Mutating a nanobody against a Calx-beta domain-containing protein

The starting design was a 117-residue nanobody set against a Calx-beta domain-containing protein from Gammaproteobacteria.

Target sequence: MLSSRHYDTVTFDVRDNATMLFFARTSAAGDIEDYLLLMRADGEDLDESIYLEINENQFAGHDLIQEARMTGNMLTLELREPVAELDGASEIVLTFDDSPENRSSIKSGALRVLGNTLAGGHA

Starting nanobody: QLQLVESGGGLVQAGGSLRLSCTASGSSLGMGWFRQGPGKEREFVAYIPVRSGATYYADSVKGRFTISRDNAKNTLYLQMNSLKSEDTAVYYCAAFTLVNRELDYVWGKGTRVTVSS

A model of the two together, with the target as the first chain:
């Protein structure tokens, strides 16, 4: 069971001890229709848990991702257990617009926020 | 321009409670609290998205602190219970939004919390 979604914007930000990888879908007018946020707090005691939020489903939690896989413009998040708010899905498959800006953000942000959870992301 | 104003800081005895407020002058996607203790780097405390009731806490405050939001007042709260001397810090409200398809972080000026032993 999987949940699929597409985003036009990928952005990445590291401020203080928090890293955010942000996927947004925008309307023609520029309003945000949905977003998916991955966040990792990098404090002395805080850098182990990955926060996941999906705005459209009003869903958020931490430590939910068992493994992440990146292929081209597709990111797959394998979940530790099915999520009721995603209709019982145990995988999230997201795609994003293939642009230089989005590729740069995903390249910089994915390893930093996902770390060892990202398959093939060792060192 | 989004602006954040914190209030509610002060002097409190260990074991006591304090409630911080942060009023936003505009919209954001999510808000949180950070803190900076004497001689330390700023650290994450708690986060709440605007459209969801889910919350995320630093391990050091789990079970003692509660983040909440009043959407009608555009106000973020941090309820701090069972305070310890190590909670002494300047507490900053933070919010993020998108500007020209990029994340933009806004910080308040901070409110000081001092926990006396």
């Amino acid at each position: 069971m999987l949940s699929s979604r597409h985003y036009d914007t990928v952005t990445f930000d590291v401020r203080d001890n928090a890293t955010m990888l942000f996927f947004a879908r925008t309307s023609a007018a520029g309003d945000i229709e949905d977003y998916l946020l991955l966040m990792r707090a990098d404090g002395e005691d805080l850098d182990e848990s990955i926060y996941l939020e999906i705005n459209e489903n009003q869903f958020a939690g931490h430590d939910l991702i068992q493994e992440a896989r990146m292929t081209g413009n597709m990111l797959t998040l394998e979940l530790r257990e099915p999520v009721a708010e995603l209709d019982g899905a145990s995988e999230i498959v997201l795609t994003f617009d293939d642009s230089p800006e989005n590729r740069s953000s995903i390249k910089s942000g994915a390893l930093r926020v996902l770390g060892n959870t990202l398959a093939g992301g060792h060192a | 321009q989004l602006q954040l104003v914190e209030s509610g800081g002060g002097l409190v005895q260990a074991g006591g409670s304090l409630r911080l407020s942060c009023t936003a002058s505009g919209s954001s996607l999510g808000m949180g609290w950070f803190r900076q203790g004497p001689g330390k780097e700023r650290e994450f405390v708690a986060y709440i998205p605007v459209r969801s009731g889910a919350t995320y806490y630093a391990d050091s405050v789990k079970g003692r602190f509660t983040i909440s939001r009043d959407n009608a007042k555009n106000t973020l709260y941090l309820q701090m219970n069972s305070l310890k001397s190590e909670d002494t810090a300047v507490y900053y409200c933070a919010a993020f939004t998108l500007v020209n398809r990029e994340l933009d972080y806004v910080w308040g000026k901070g409110t000081r919390v001092t926990v006396s032993s």

Nothing was tested at the bench, so all structures and outcomes are model predictions. Residues are numbered sequentially along each chain, without an antibody scheme.

The nanobody lay across the target's strands. Its Leu29, Phe96, Leu98 and Leu103 gathered around target Phe22, while its Tyr47 and Tyr56 covered target Met39 and Tyr51. Binder Arg42 and Arg101 formed salt bridges with target Asp16 and Asp8. Each design below was made from, and compared with, the best nanobody so far, called the baseline.

1. Arg101Lys + Glu102Gln + Tyr105Phe ranked higher and became the baseline. Lys101 stayed against target Thr9 without the old hydrogen bond or the salt bridge to target Asp8, and Gln102 still only grazed the surface. Phe105 kept the tyrosine's contacts with target Asp13, Arg15 and Met20, suggesting that the hydroxyl was dispensable. These contacts do not explain the gain.

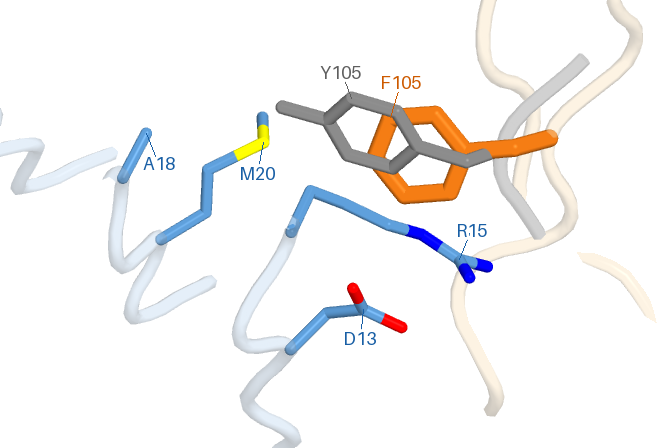
Tyr105Phe beside target Asp13, Arg15 and Met20, with the old side chain gray, the new one orange and target residues blue. The close-ups each come from a single predicted structure, whose polar contacts are dashed; a bond that most other predictions lack is treated as absent in the text.

2. Gly30Asn + Arg51Asn + Thr97Arg ranked far lower. The nanobody could no longer be placed reliably. Of the replaced residues, only Arg51 had even brushed the target, so lost contacts offer little explanation.

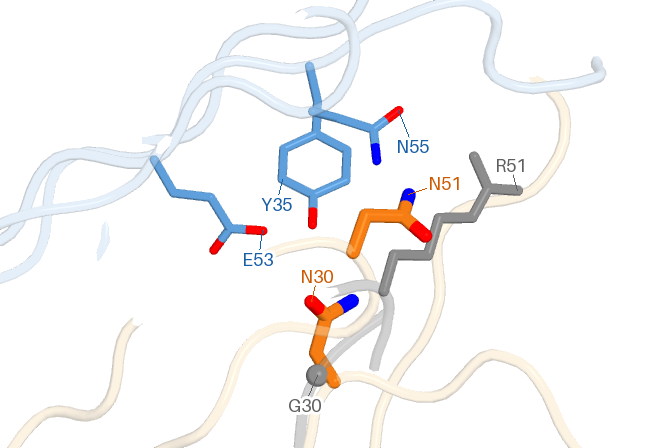
Arg51Asn and Gly30Asn overlaid on the baseline pose, near target Tyr35, Glu53 and Asn55.

3. With Leu29Ile + Ala54Leu + Phe105Trp, the design ranked far lower and had no dependable pose. Ala54 had fitted against target Tyr51 and Ala60, and Phe105 against target Asp13, Arg15 and Met20. Larger side chains may have crowded either site.

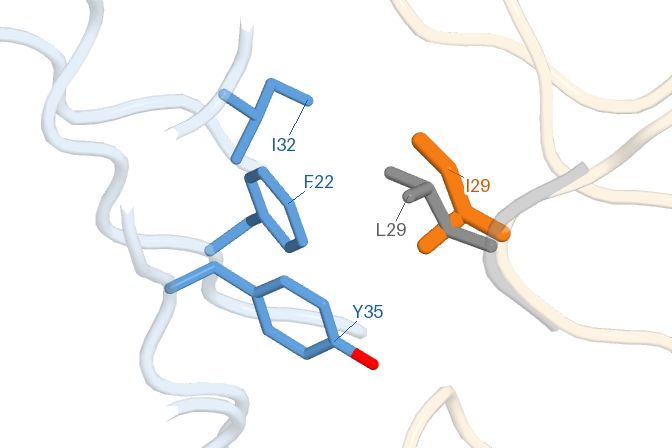
Leu29Ile overlaid on the baseline pose, near target Phe22, Ile32 and Tyr35.

4. Tyr47Phe + Phe96Leu + Leu103His ranked much lower, with its placement uncertain. Phe47 lacked the hydroxyl that had bonded to target Glu53. The other mutations put a smaller and a more polar side chain where the binder had covered target Phe22, plausibly loosening the hydrophobic packing.

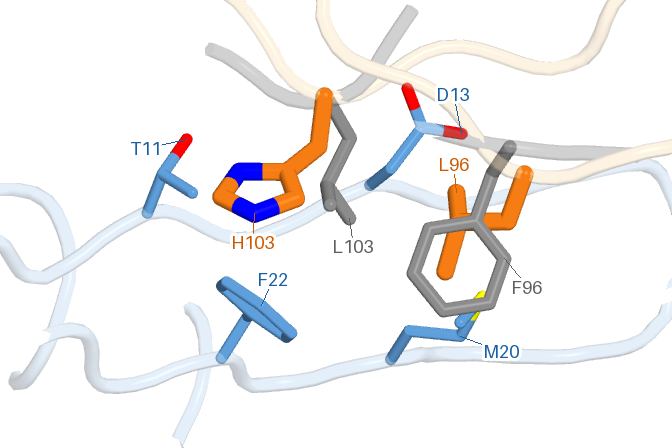
Leu103His and Phe96Leu overlaid on the baseline pose, near target Thr11, Met20 and Phe22.

5. The combination Leu29Gly + Ala54Met + Tyr56Leu ranked far lower. No convincing complex emerged. Glycine removed the side chain that had met target Phe22, Ile32 and Tyr35, and leucine had no hydroxyl for the target backbone at Ala41 and Ser49, where Tyr56 had hydrogen-bonded.

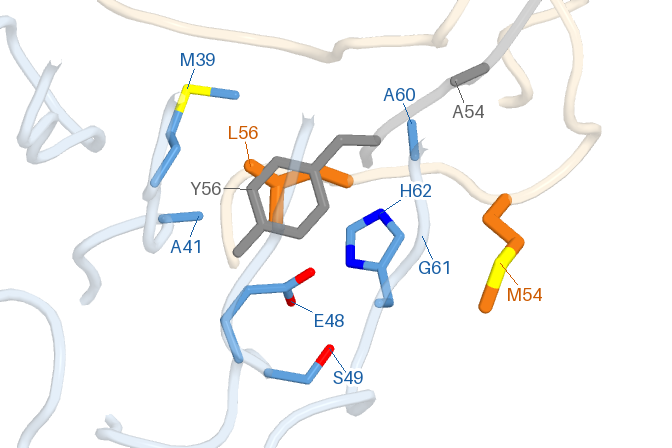
Tyr56Leu and Ala54Met near target Met39, Ala41, Ser49 and Ala60.

6. Leu29Phe + Ala54Pro + Lys101Arg ranked far lower and left the pose unresolved. Arg101 merely restored a starting residue. Proline may have distorted the loop facing target Tyr51 and Ala60, although its effect was not isolated.

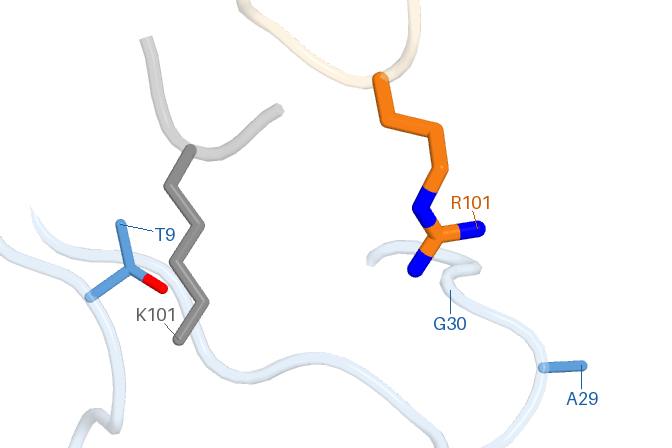
Lys101Arg overlaid on the baseline pose, near target Thr9.

7. After Arg51His + Thr55Met + Phe105Asn, the nanobody ranked much lower and lacked a reliable orientation. Arg51 and Thr55 had made only glancing contact, so the clearest loss was the ring lying against target Asp13, Arg15 and Met20.

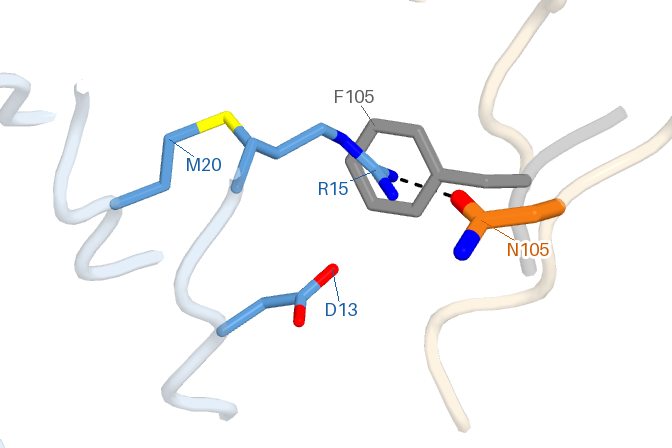
Phe105Asn beside target Asp13, Arg15 and Met20.

8. Ala54Ser + Phe96Met + Lys101Arg ranked far lower, with no trustworthy placement. Phe96 had rested on target Met20 and Phe22, and flexible methionine may have been a poor substitute for a flat ring.

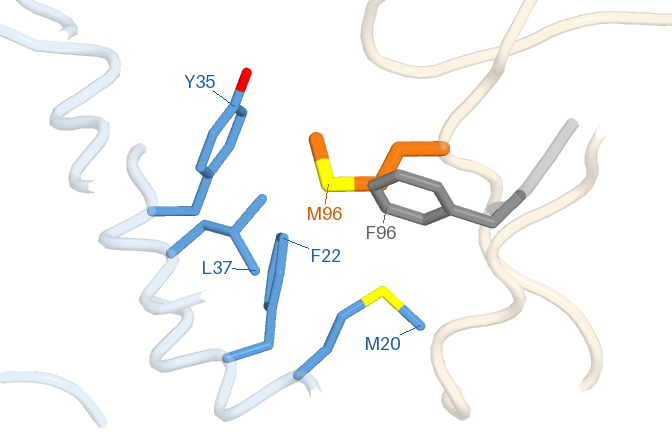
Phe96Met beside target Met20, Phe22 and Leu37.

9. The design carrying Leu98Lys + Lys101Glu + Leu103Arg ranked far lower. Its pose was uncertain. Both leucines had covered target Phe22, where burying charged side chains would probably be costly.

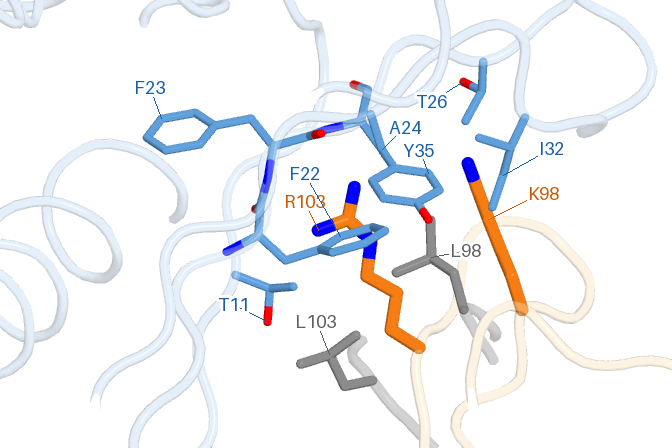
Leu103Arg and Leu98Lys overlaid on the baseline pose, near target Thr11, Phe22 and Ile32.

10. Tyr47Phe + Arg51Lys + Tyr56Asn ranked much lower and gave no well-defined complex. Both tyrosines had combined packing on target Met39 and Tyr51 with hydrogen bonding. Removing one's hydroxyl and the other's ring probably undermined that patch.

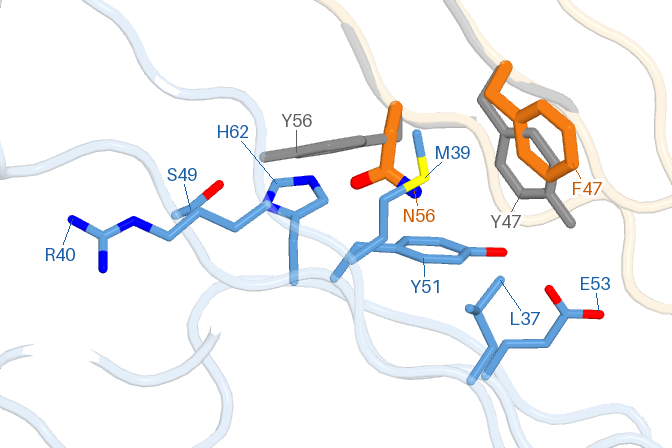
Tyr56Asn and Tyr47Phe overlaid on the baseline pose, near target Met39, Tyr51 and Glu53.

11. With Leu29Phe + Gly30Asn + Pro49Ser, the design ranked far higher, and all three mutations entered the baseline. Phe29 retained target Ile32 and Tyr35 while exchanging target Phe22 for Asn55. Asn30 hydrogen-bonded to target Tyr35, where glycine had made no steady contact, and Ser49 replaced proline's packing on target Glu53 with a hydrogen bond. The new bonds plausibly helped. However, Asn30 and Phe29 had appeared in designs 2 and 6, so neither guaranteed a gain, and the credit belongs to the combination.

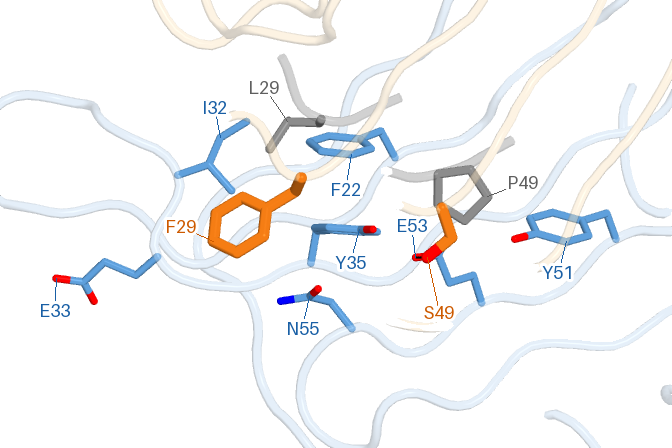
Leu29Phe and Pro49Ser near target Ile32, Tyr35, Glu53 and Asn55.

12. Asn30Thr + Thr97Asp + Phe105Tyr ranked far lower than the new baseline. The nanobody shifted, and none of the new residues held a steady contact. Asn30's bond to target Tyr35 and Phe105's packing on target Asp13 both disappeared, which may account for the drop.

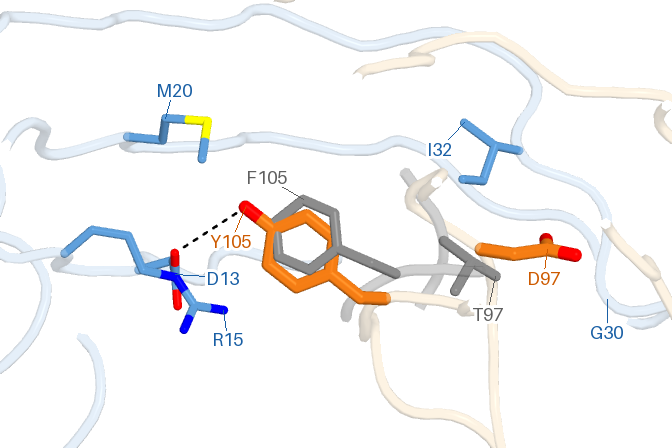
Phe105Tyr and Thr97Asp near target Asp13, Arg15 and Ile32.

13. The set Asn30Trp + Tyr56Gln + Phe96Ile ranked much lower and could not be positioned with confidence. It put a bulky ring in place of the amide bonded to target Tyr35. It also removed two well-packed rings, including the one spanning target Met20, Phe22 and Leu37.

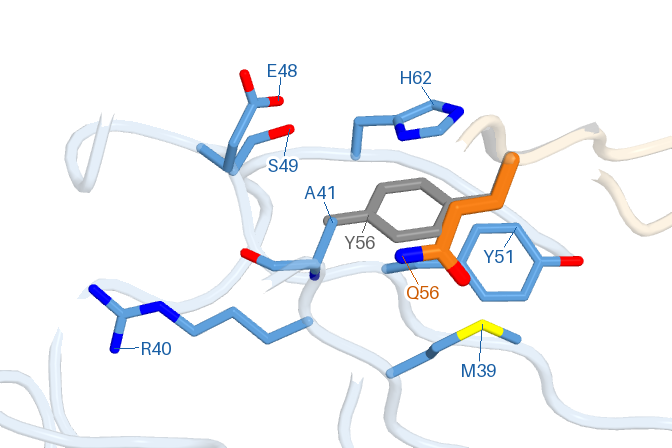
Tyr56Gln overlaid on the baseline pose, near target Met39, Ala41, Ser49 and Tyr51.

14. Asn30Leu + Thr97Ile + Phe105Tyr ranked far lower. Leucine, though similar to asparagine in size, could not make the hydrogen bond to target Tyr35 and only brushed target Met20. Ile97 found no steady partner, and Tyr105 leaned on target Arg15 instead of Asp13. As in design 12, the effects at binder positions 30 and 105 could not be separated.

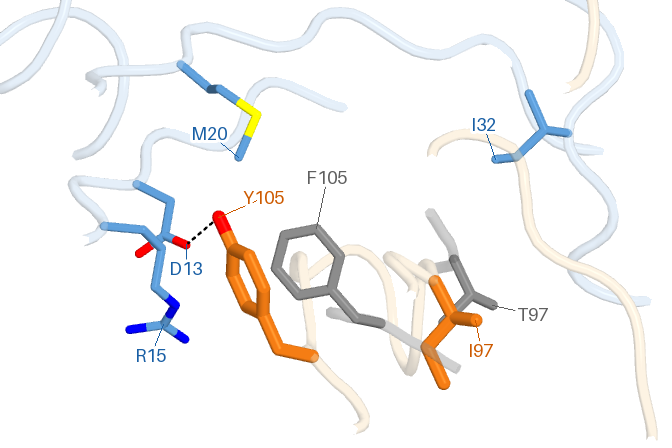
Phe105Tyr and Thr97Ile near target Asp13, Arg15 and Ile32.

15. With Phe29Ile + Ser52Tyr + Tyr56Ile, the nanobody ranked lower. Ile29 scarcely reached target Ile32 and Tyr35. Ile56 preserved much of the tyrosine's packing but lost its bonds to the target backbone at Ala41 and Ser49. Closer contact between Tyr52 and target Gln58 and Ala60 apparently did not compensate.

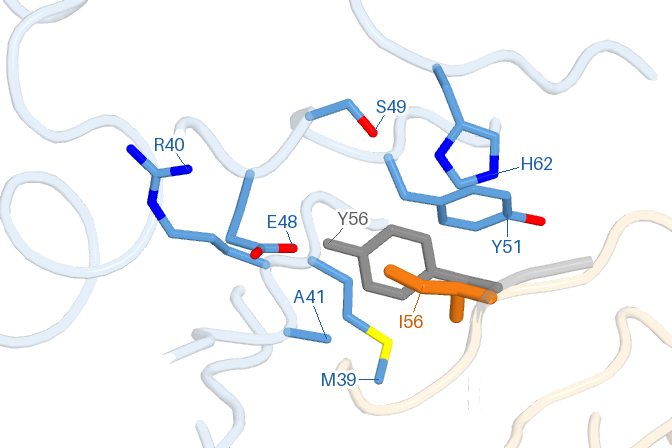
Tyr56Ile beside target Met39, Ala41, Ser49 and His62.

16. Arg51Asn + Gln102Tyr + Leu103Val ranked far lower, leaving the pose in doubt. In this baseline, Arg51 bonded to the backbone of target Asn55, and Leu103 lay across target Thr11, Asp13 and Phe22. The shorter replacements may not have reached those partners.

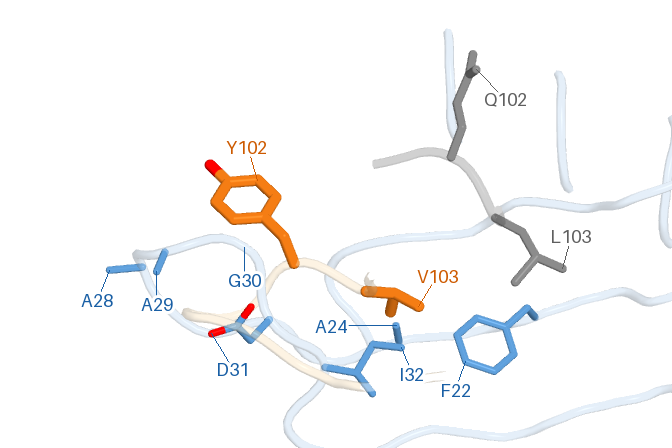
Leu103Val and Gln102Tyr overlaid on the baseline pose, near target Phe22, Ala24 and Ile32.

17. The design with Tyr47Met + Arg51Asn + Gln102Ser ranked much lower. It sat differently on the target. Met47 touched target Glu53 but lost the tyrosine's hydrogen bond and its packing on target Leu37, Met39 and Tyr51. The unchanged Asn30 also lost its bond to target Tyr35, showing how effects can spread beyond the mutated positions.

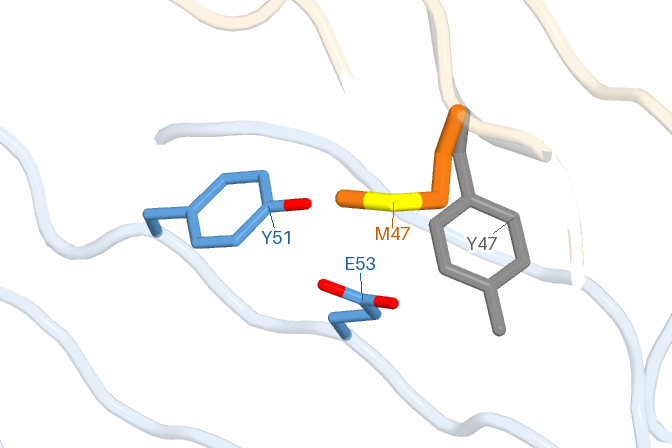
Tyr47Met near target Tyr51 and Glu53, with the baseline overlaid on the new pose.

18. Ser49Ala + Arg51Glu + Phe105His ranked far lower and had no credible placement. Alanine removed the hydroxyl suited to bonding with target Glu53, while Glu51 brought a negative charge toward target Glu53 and Glu56, which may have repelled it.

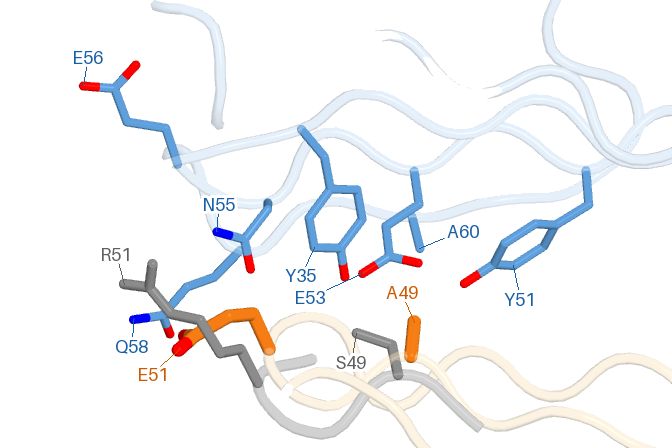
Arg51Glu and Ser49Ala overlaid on the baseline pose, near target Glu53, Asn55 and Glu56.

19. After Asn30Tyr + Leu98Trp + Leu103Thr, the design ranked far lower. In a shifted pose, Tyr30 bonded to target Glu53 instead of Tyr35, Trp98 added contacts with target Thr9, Ala24 and Gly30, and Thr103 kept target Thr11 and Phe22 but lost Asp13. Binder Phe34 also left target Arg15 and Met20. The larger rings seem to have won local contacts at the expense of the overall fit.

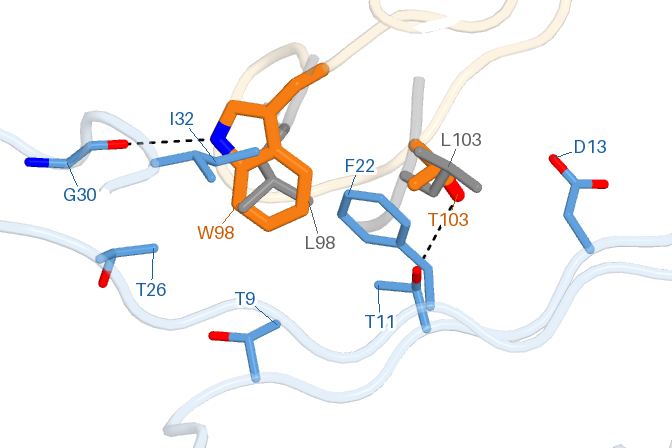
Leu98Trp and Leu103Thr near target Thr9, Thr11, Phe22 and Ile32.

Design 11 was the best overall, ranking far higher than the start with a confidently predicted interface. It carried Leu29Phe + Gly30Asn + Pro49Ser + Arg101Lys + Glu102Gln + Tyr105Phe.

Final nanobody: QLQLVESGGGLVQAGGSLRLSCTASGSSFNMGWFRQGPGKEREFVAYISVRSGATYYADSVKGRFTISRDNAKNTLYLQMNSLKSEDTAVYYCAAFTLVNKQLDFVWGKGTRVTVSS

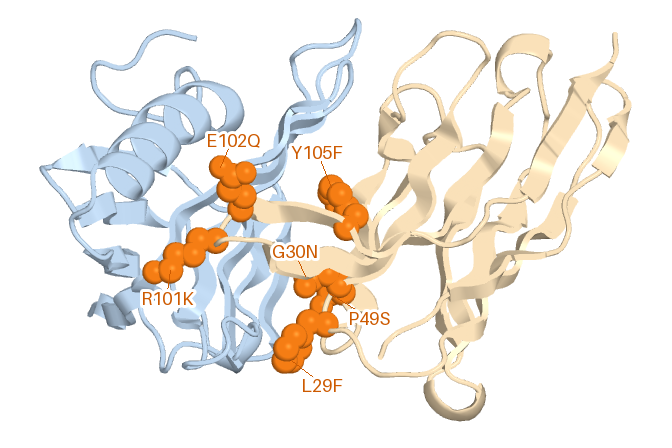
The final complex, with the target pale blue, the binder pale orange and side chains that differ from the start as orange spheres.

The predictions favor a hydrophobic center bordered by well-placed hydrogen bonds. At the center, binder Phe96, Leu98 and Leu103 cover target Phe22, flanked by phenylalanines at binder positions 29 and 105. Binder positions 47 and 56 favor tyrosines, whose rings cover target Met39 and Tyr51 and whose hydroxyls can reach target Glu53 and the target backbone. Small polar residues suit binder positions 30 and 49, with asparagine meeting target Tyr35 and serine meeting target Glu53, while the binder's long Arg51 reaches target Asn55.

Because mutations always came in groups, each preference remains an inference. Taken together, the predictions argue against placing charges over target Phe22, replacing either tyrosine, putting an acid at binder position 51, or adding bulk at binder positions 30 and 54.